# A minibinder at the surface of an S1 domain

The target is the RNase II-type exonuclease C-terminal S1 domain-containing protein from Rhodanobacter thiooxydans.

Target sequence: MLAPRVGEVFNGAIVEVGHDDPGKGTVIVRDPAVEASVSGAASLPLGADVRVSLVEADPVRRVTRFALAG

Starting binder: DDDDDDDDRDIRKVRPLFSVFINFAKRLMRNPGDDSLRSLMQRLAERIKRIARKSKKARRLLRQMLASAATEFDPEVYSFIMSFLSIQ

Predicted complex (target, then binder):
């Protein structure tokens, strides 16, 4: 349950970056094990280990979004 | 498709995907009933396989990582990993 954890920072890896929008992509958070959308830079560092903050978690709409924390 | 420009992107994806995949495989072996983790691993395996089909360089790197894994990990861990990847 991630909704109460908005604002927390997690460790993940950038595994996808948009071809048309390199500021958006996909992060795999290690703990908890989650695949989700990520944004927050002009160009996400594909393949890098990153710290990400949980910026939106809406279980009704099934939306989970992260942003680069660093 | 000719994806020479995408080869660098595919190579960059494979290492972190494999690293995460190994971590998750070990967790799932300790807790086999974790269906959400299993489902995520299935999706990650499909991403890895799709990249390996598309890029010769990424496929070569994956084979190197698998060869290292075969010597570093217990045979049970390696076999479990291979059951998701379906690579001969």
């Amino acid at each position: 349950m991630l909704a109460p954890r908005v604002g927390e920072v997690f460790n993940g890896a950038i595994v996808e970056v948009g071809h048309d929008d390199p500021g958006k992509g996909t992060v795999i958070v290690r703990d908890p094990a989650v695949e989700a959308s990520v944004s927050g830079a002009a160009s996400l560092p594909l393949g890098a280990d990153v710290r990400v903050s949980l910026v939106e978690a809406d279980p009704v709409r099934r939306v989970t979004r992260f942003a680069l924390a660093g | 498709d000719d994806d020479d420009d995408d080869d660098d992107r595919d190579i960059r994806k494979v290492r972190p995907l494999f690293s995460v995949f190994i971590n998750f495989a070990k967790r799932l072996m300790r807790n086999p009933g974790d269906d959400s983790l299993r489902s995520l691993m299935q999706r990650l395996a499909e991403r890895i396989k799709r990249i390996a089909r598309k890029s010769k360089k990424a496929r070569r790197l994956l084979r190197q990582m698998l060869a290292s894994a075969a010597t570093e990990f217990d045979p049970e861990v390696y076999s479990f990993i291979m059951s998701f990847l379906s690579i001969q």

Every structure here, and every effect of a substitution, is computed rather than measured.

## Helix 1 and the loop at target L46

Binder P16, in helix 1, rests against target G47. Can you tell me whether P16→G improves affinity?

Prediction: Yes, affinity improves. G16 only grazes target A13, V15 and G47, while binder S19 gains a hydrogen bond to target R30. Proline fits poorly within a helix, so removing it may let helix 1 settle better. This candidate becomes the incumbent, the best design so far and the base for further substitutions.

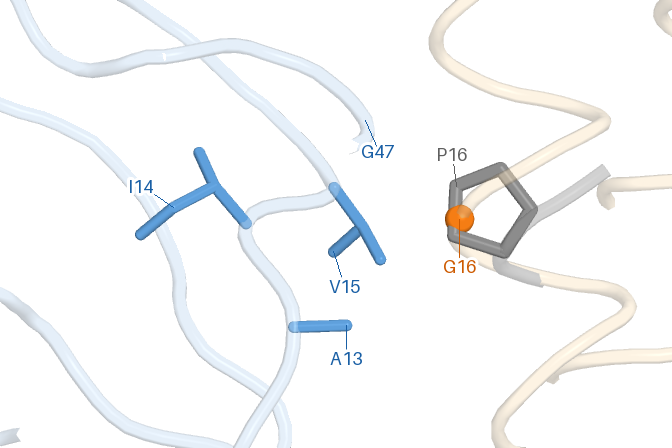
P16→G beside target A13, I14, V15 and G47, with the old side chain gray, the new one orange and target residues blue. The close-ups each come from a single predicted structure, whose polar contacts are dashed; a bond that most other predictions lack is treated as absent in the text.

Binder R9 hydrogen-bonds to the backbone of target V17 and lies against target H19 and L46, the last of which binder R12 also touches. What is your verdict on R9→I with R12→H: help, hindrance or neither?

Prediction: A large hindrance. H12 keeps its contact, but I9 merely brushes target L46. Binder K13 stops packing against target E16, and binder S19 loses its hydrogen bond. Isoleucine's side chain cannot hydrogen-bond, a plausible cause, though the two substitutions are not separated.

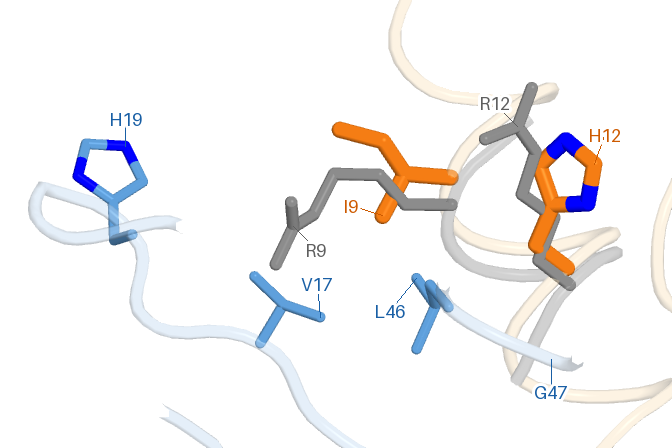
R9→I and R12→H near target V17, H19, L46 and G47.

## Helix 2 and target E35

Binder R47, in helix 2, forms salt bridges with target E16 and E35. Would R47→Y disrupt binding?

Prediction: Yes, severely, and the binder can no longer be placed reliably. A bulky, uncharged ring is probably a poor replacement for a flexible, positive side chain between two carboxylates.

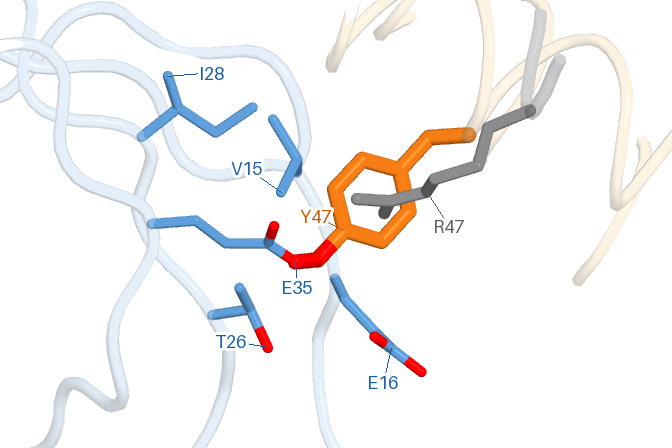
R47→Y near target V15, E16, I28 and E35.

One turn away, binder R43 makes only glancing contact with target E35 in the incumbent. Does R43→E compromise recognition?

Prediction: Yes, recognition is badly compromised, with no dependable arrangement of the complex. The new negative charge may repel target E35, since charges act even without close contact.

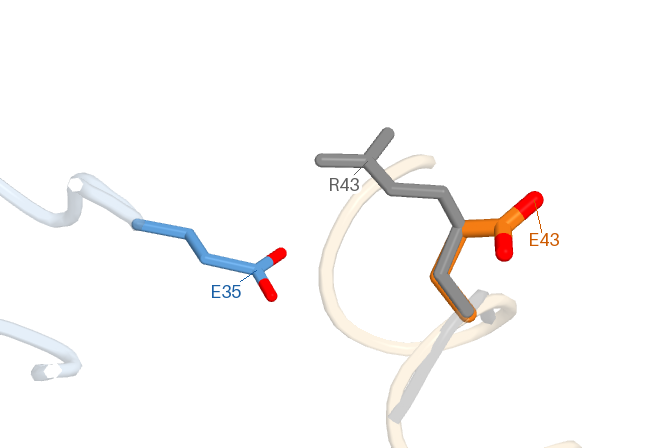
R43→E near target E35, with the candidate laid onto the incumbent's pose.

## Along helix 1 and across to helix 2

Binder S19 hydrogen-bonds to target R30. Does S19→W give better affinity than the incumbent has?

Prediction: No, far poorer affinity, and the binder's placement is uncertain. Tryptophan removes the hydroxyl and probably crowds a site that suits a small polar group.

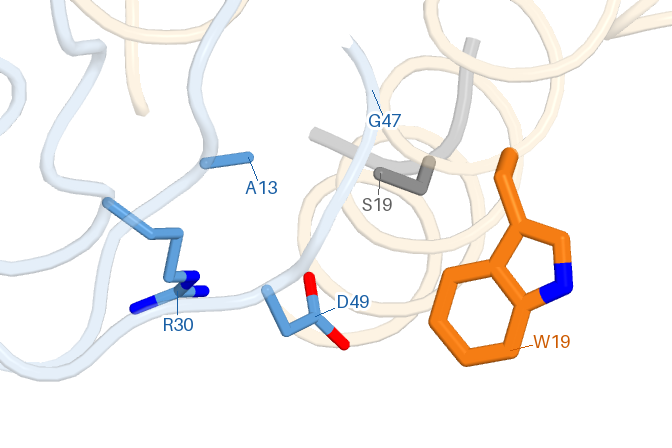
S19→W near target A13, R30, G47 and D49.

Binder K13 lies against target E16 and L46 and forms a salt bridge with that glutamate. I need a binder at least as good as the incumbent. Does K13→R clear that bar?

Prediction: Yes, it roughly matches it. R13 keeps the same contacts, suggesting that either long, positive side chain serves. With no clear gain, the incumbent keeps K13.

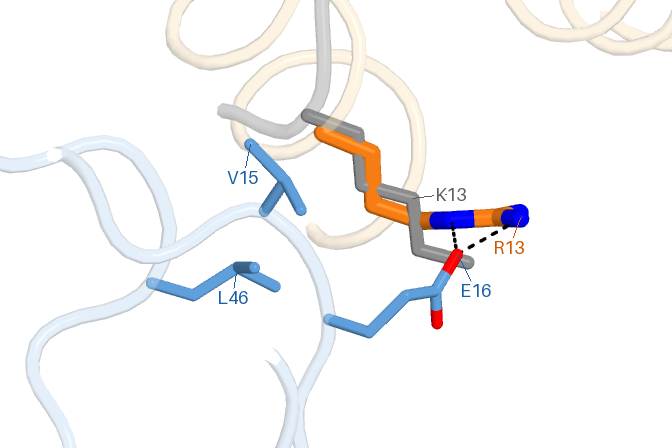
K13→R near target V15, E16 and L46.

Binder R12 leans on target L46, while binder M29, farther along helix 1, has no consistent target contact. Could you tell me whether R12→G with M29→A improves affinity?

Prediction: No, affinity drops sharply, and no trustworthy complex emerges. Both substitutions remove side-chain bulk, and this pair alone cannot show which loss matters.

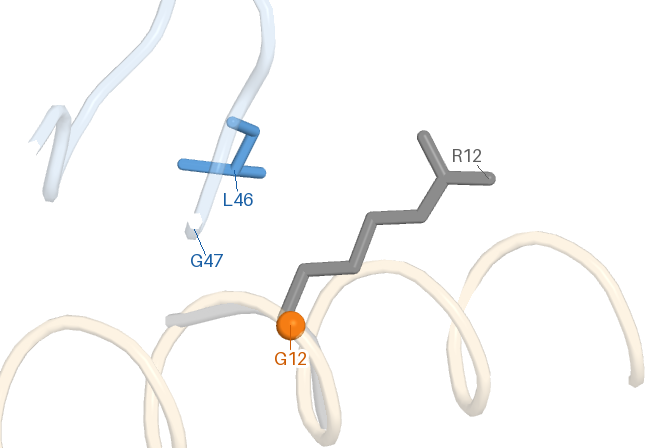
R12→G near target L46 and G47, with the candidate laid onto the incumbent's pose.

Binder N23 just reaches target R30, and binder R47 pairs with target E16 and E35. Is N23→W with R47→Q a help, a hindrance or neither?

Prediction: Neither, really, so the incumbent stays. Q47 loses both salt bridges and only skims target E35, but W23 lies against target R30 and D31. New salt bridges join binder R9 to target E16 and binder R27 to target D31. These gains may offset the losses, so the charge at binder position 47 appears dispensable in this setting.

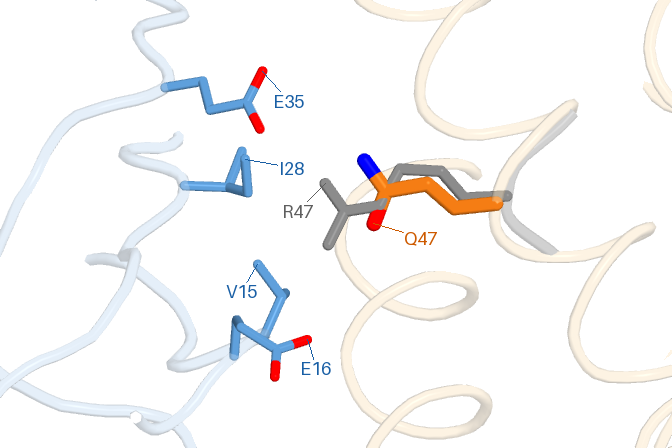
R47→Q near target V15, E16, I28 and E35.

Return to binder M29, which has no regular partner on the target. Would M29→A alone disrupt binding?

Prediction: Yes, binding is heavily disrupted, leaving no reliable placement. This substitution is therefore enough to account for the earlier loss with R12→G. Target contacts do not explain it; methionine may support the binder's own fold.

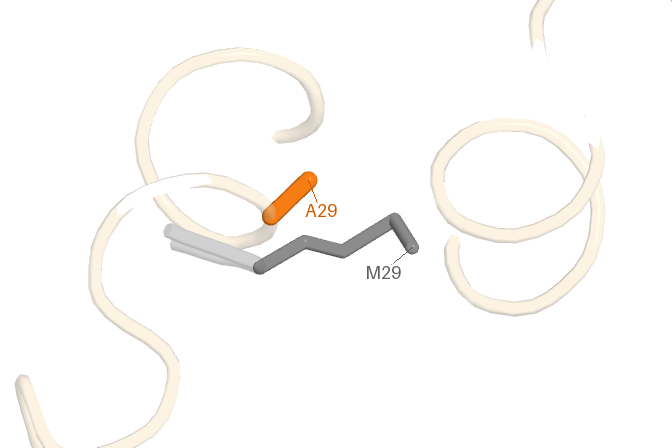
M29→A, with the candidate laid onto the incumbent's pose and no target residue close enough to draw.

Binder V20, in the middle of helix 1, sits against target I28 and R30. Does V20→A compromise recognition?

Prediction: Yes, recognition is compromised, though less drastically. A20 still meets target I28 but no longer reaches target R30. The shorter side chain probably leaves this patch underfilled.

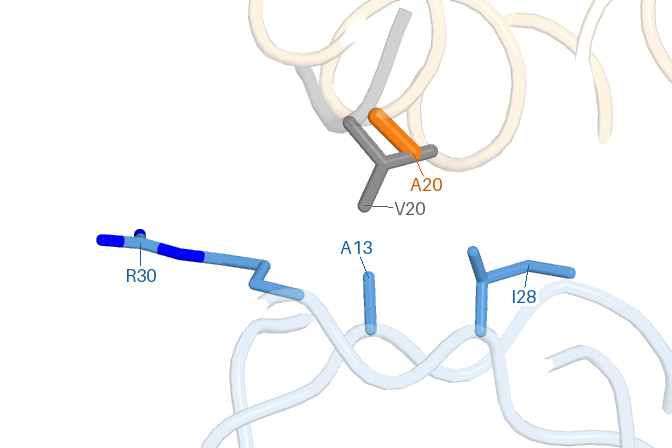
V20→A near target A13, I28 and R30.

Take that same valine together with binder R9, which bonds to the backbone of target V17 and touches target H19 and L46. Does R9→K with V20→I give better affinity than the incumbent has?

Prediction: No, much poorer affinity. I20 contacts target A13 and I28, K9 retains only a light touch on target L46, and binder S19 loses its bond to target R30. Lysine preserves the charge without the backbone bond, hinting that reach and geometry matter at position 9, although I20 may share the blame.

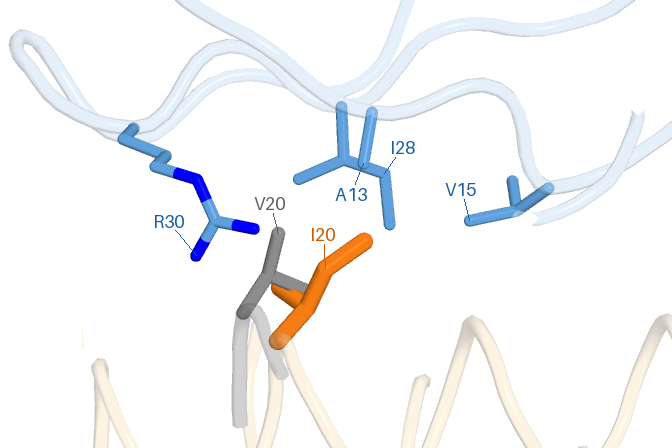
V20→I near target A13, V15, I28 and R30.

Binder R12 rests on target L46, and binder L37, in helix 2, grazes target A33. Is a candidate with R12→V and L37→F at least as good as the incumbent?

Prediction: No, it falls far short. Both new residues touch those partners only faintly. Binder L40 gains contact with target E35, but binder R9 loses its hold on target V17 and L46, and binder K13 its packing on target E16. A loosening of this end of helix 1 could explain the drop, and either substitution might cause it.

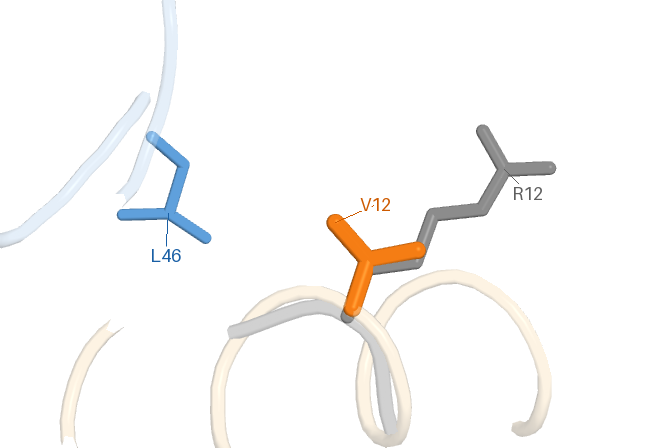
R12→V near target L46, with the incumbent laid onto the new pose.

## The patch around target I28 and A33

Binder F24 covers target I28, R30 and A33, while binder S19 hydrogen-bonds to the same arginine. Can you say whether S19→W with F24→D improves affinity?

Prediction: No, affinity drops steeply, with no well-defined complex. S19→W already does this alone, so the cost of aspartate cannot be separated, although a charge seems ill suited to this largely nonpolar patch.

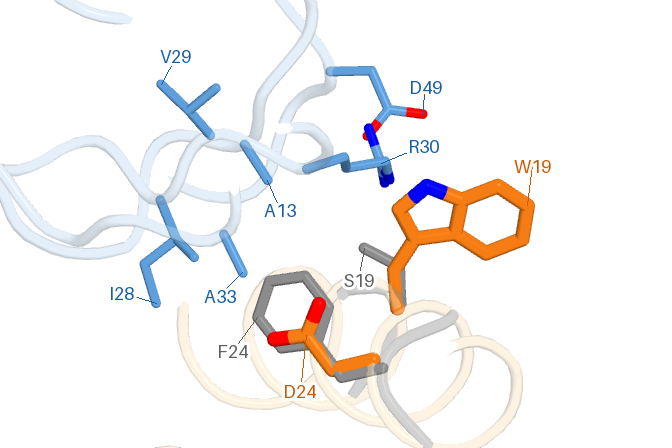
F24→D and S19→W near target A13, I28, R30 and A33, with the candidate laid onto the incumbent's pose.

Binder L40, in helix 2, contacts target A33. How would you judge L40→Y: help, hindrance or neither?

Prediction: Neither, really. Y40 reaches target I28 and hydrogen-bonds to target E35. Binder R9 gains a hydrogen bond to target H19, and binder N23 settles against target R30. However, binder V20 loses target R30 and binder L44 loses target I28. The exchange appears about even, and the incumbent keeps L40.

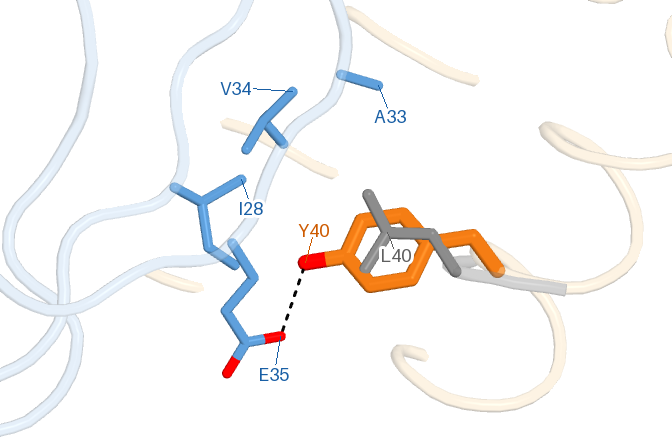
L40→Y near target I28, A33, V34 and E35.

Consider again the ring of binder F24, lying across target I28, R30 and A33. Would F24→E on its own disrupt binding?

Prediction: Yes, profoundly, and the binder finds no convincing position. Glutamate might seem a natural partner for target R30, but this site probably needs the ring's broad nonpolar surface, and burying a carboxylate is costly.

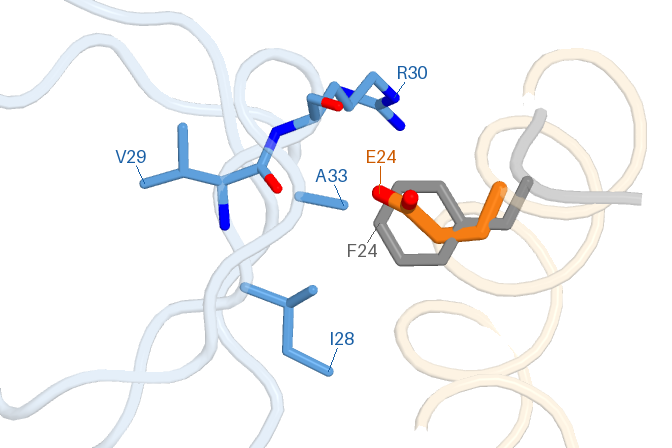
F24→E near target I28, V29, R30 and A33, with the candidate laid onto the incumbent's pose.

## The surface around target V15 and L46

Binder G16 lightly touches target A13, V15 and G47. Does G16→D compromise recognition?

Prediction: Yes, recognition is greatly compromised. The binder adopts a different pose, with D16 against target L46. A charge so close to nonpolar side chains and the target's backbone may make the original fit unfavorable.

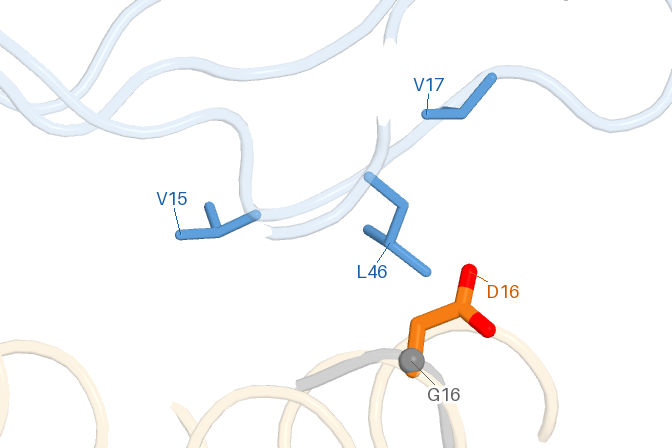
G16→D near target V15, V17 and L46, with the incumbent laid onto the new pose.

Binder K13 forms a salt bridge with target E16 and touches target L46, while binder L44, in helix 2, meets target I28. Does K13→L with L44→F give better affinity than the incumbent has?

Prediction: No, far poorer affinity, with no secure placement. Leucine cannot form the salt bridge, and phenylalanine may crowd target I28. Either change, or both, could be responsible.

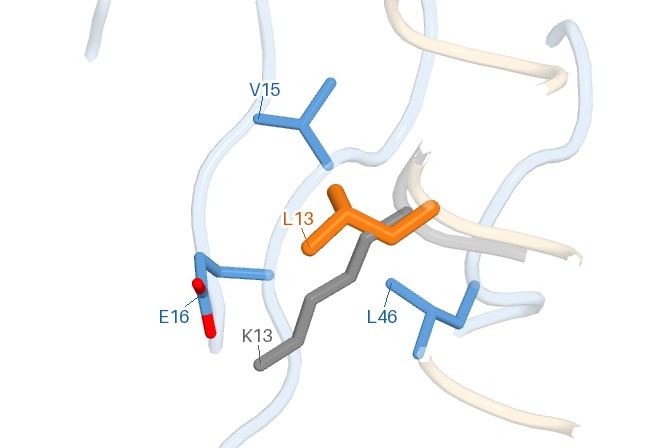
K13→L near target V15, E16 and L46, with the candidate laid onto the incumbent's pose.

Binder R12 lies against target L46, and binder N23 only brushes target R30. I need at least the incumbent's performance. Does R12→G with N23→S clear that bar?

Prediction: Yes, and surpasses it. G12 makes slight contact with target L46 and G47, while S23 hydrogen-bonds to target R30. The new bond may help, as may reduced bulk beside the target's loop, but neither substitution is isolated. Both are carried into the new incumbent.

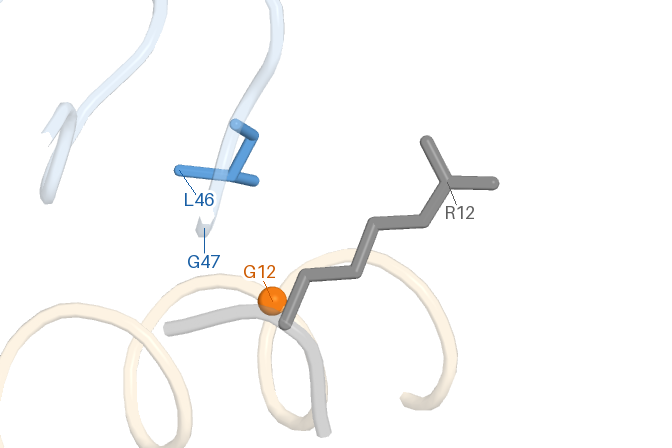
R12→G near target L46 and G47.

In this incumbent, binder R9 still bonds to the backbone of target V17 and touches target H19 and L46. Binder G16 skims target A13, I14, V15 and G47. Would you tell me whether R9→Y with G16→V improves affinity?

Prediction: No, affinity is about steady. Y9 keeps the backbone bond and the contact with target L46, V16 nestles against target V15 and G47, and binder L40 gains target V34. Meanwhile, target R30 loses its hydrogen bonds to binder S19 and S23 and its packing with binder V20. Gains and losses seem to cancel, and the incumbent stands.

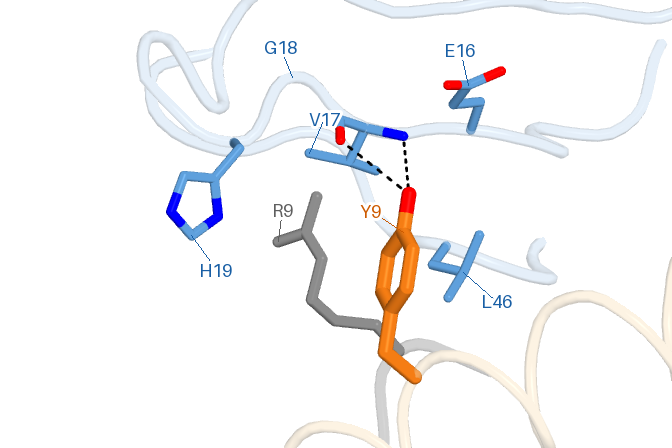
R9→Y near target E16, V17, G18, H19 and L46.

## The interface as a whole

The best design overall carries R12→G, P16→G and N23→S. It is predicted to bind better than the starting binder, with a confidently modelled interface.

Final binder: DDDDDDDDRDIGKVRGLFSVFISFAKRLMRNPGDDSLRSLMQRLAERIKRIARKSKKARRLLRQMLASAATEFDPEVYSFIMSFLSIQ

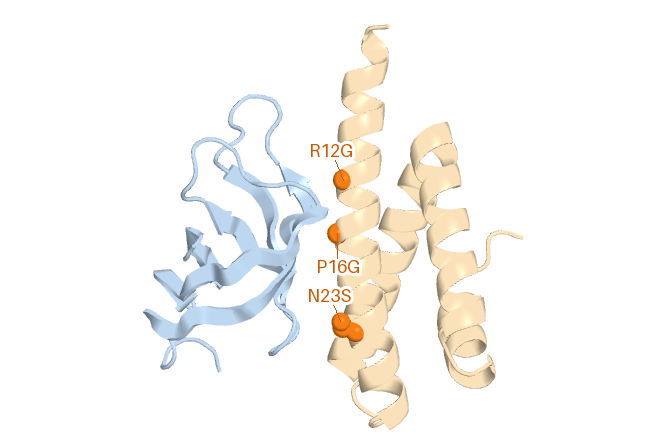
The whole final complex, with the target pale blue, the binder pale orange and side chains that differ from the start as orange spheres.

The predictions favor a nonpolar center, with binder L17 on target V15, binder V20, F24 and L44 around target I28, and binder L40 on target A33. Position 24 does much better with its ring than with an acid, position 20 prefers valine to alanine, and position 40 accepts leucine or tyrosine.

Around that center, they favor well-placed polar groups. Binder position 9 does best when it hydrogen-bonds to the backbone of target V17, as arginine does and as tyrosine does alongside G16→V. Lysine or arginine at position 13 pairs with target E16. Binder S19 and S23 hydrogen-bond to target R30, whose backbone is held by binder R27. Binder R47 pairs with target E35, though glutamine is tolerated together with N23→W.

Near target L46 and G47, the best design has glycine at binder positions 12 and 16. The predictions argue against proline or aspartate at binder position 16, tryptophan at 19, glutamate at 43 and tyrosine at 47. They also favor keeping binder M29, even though it makes no lasting contact with the target.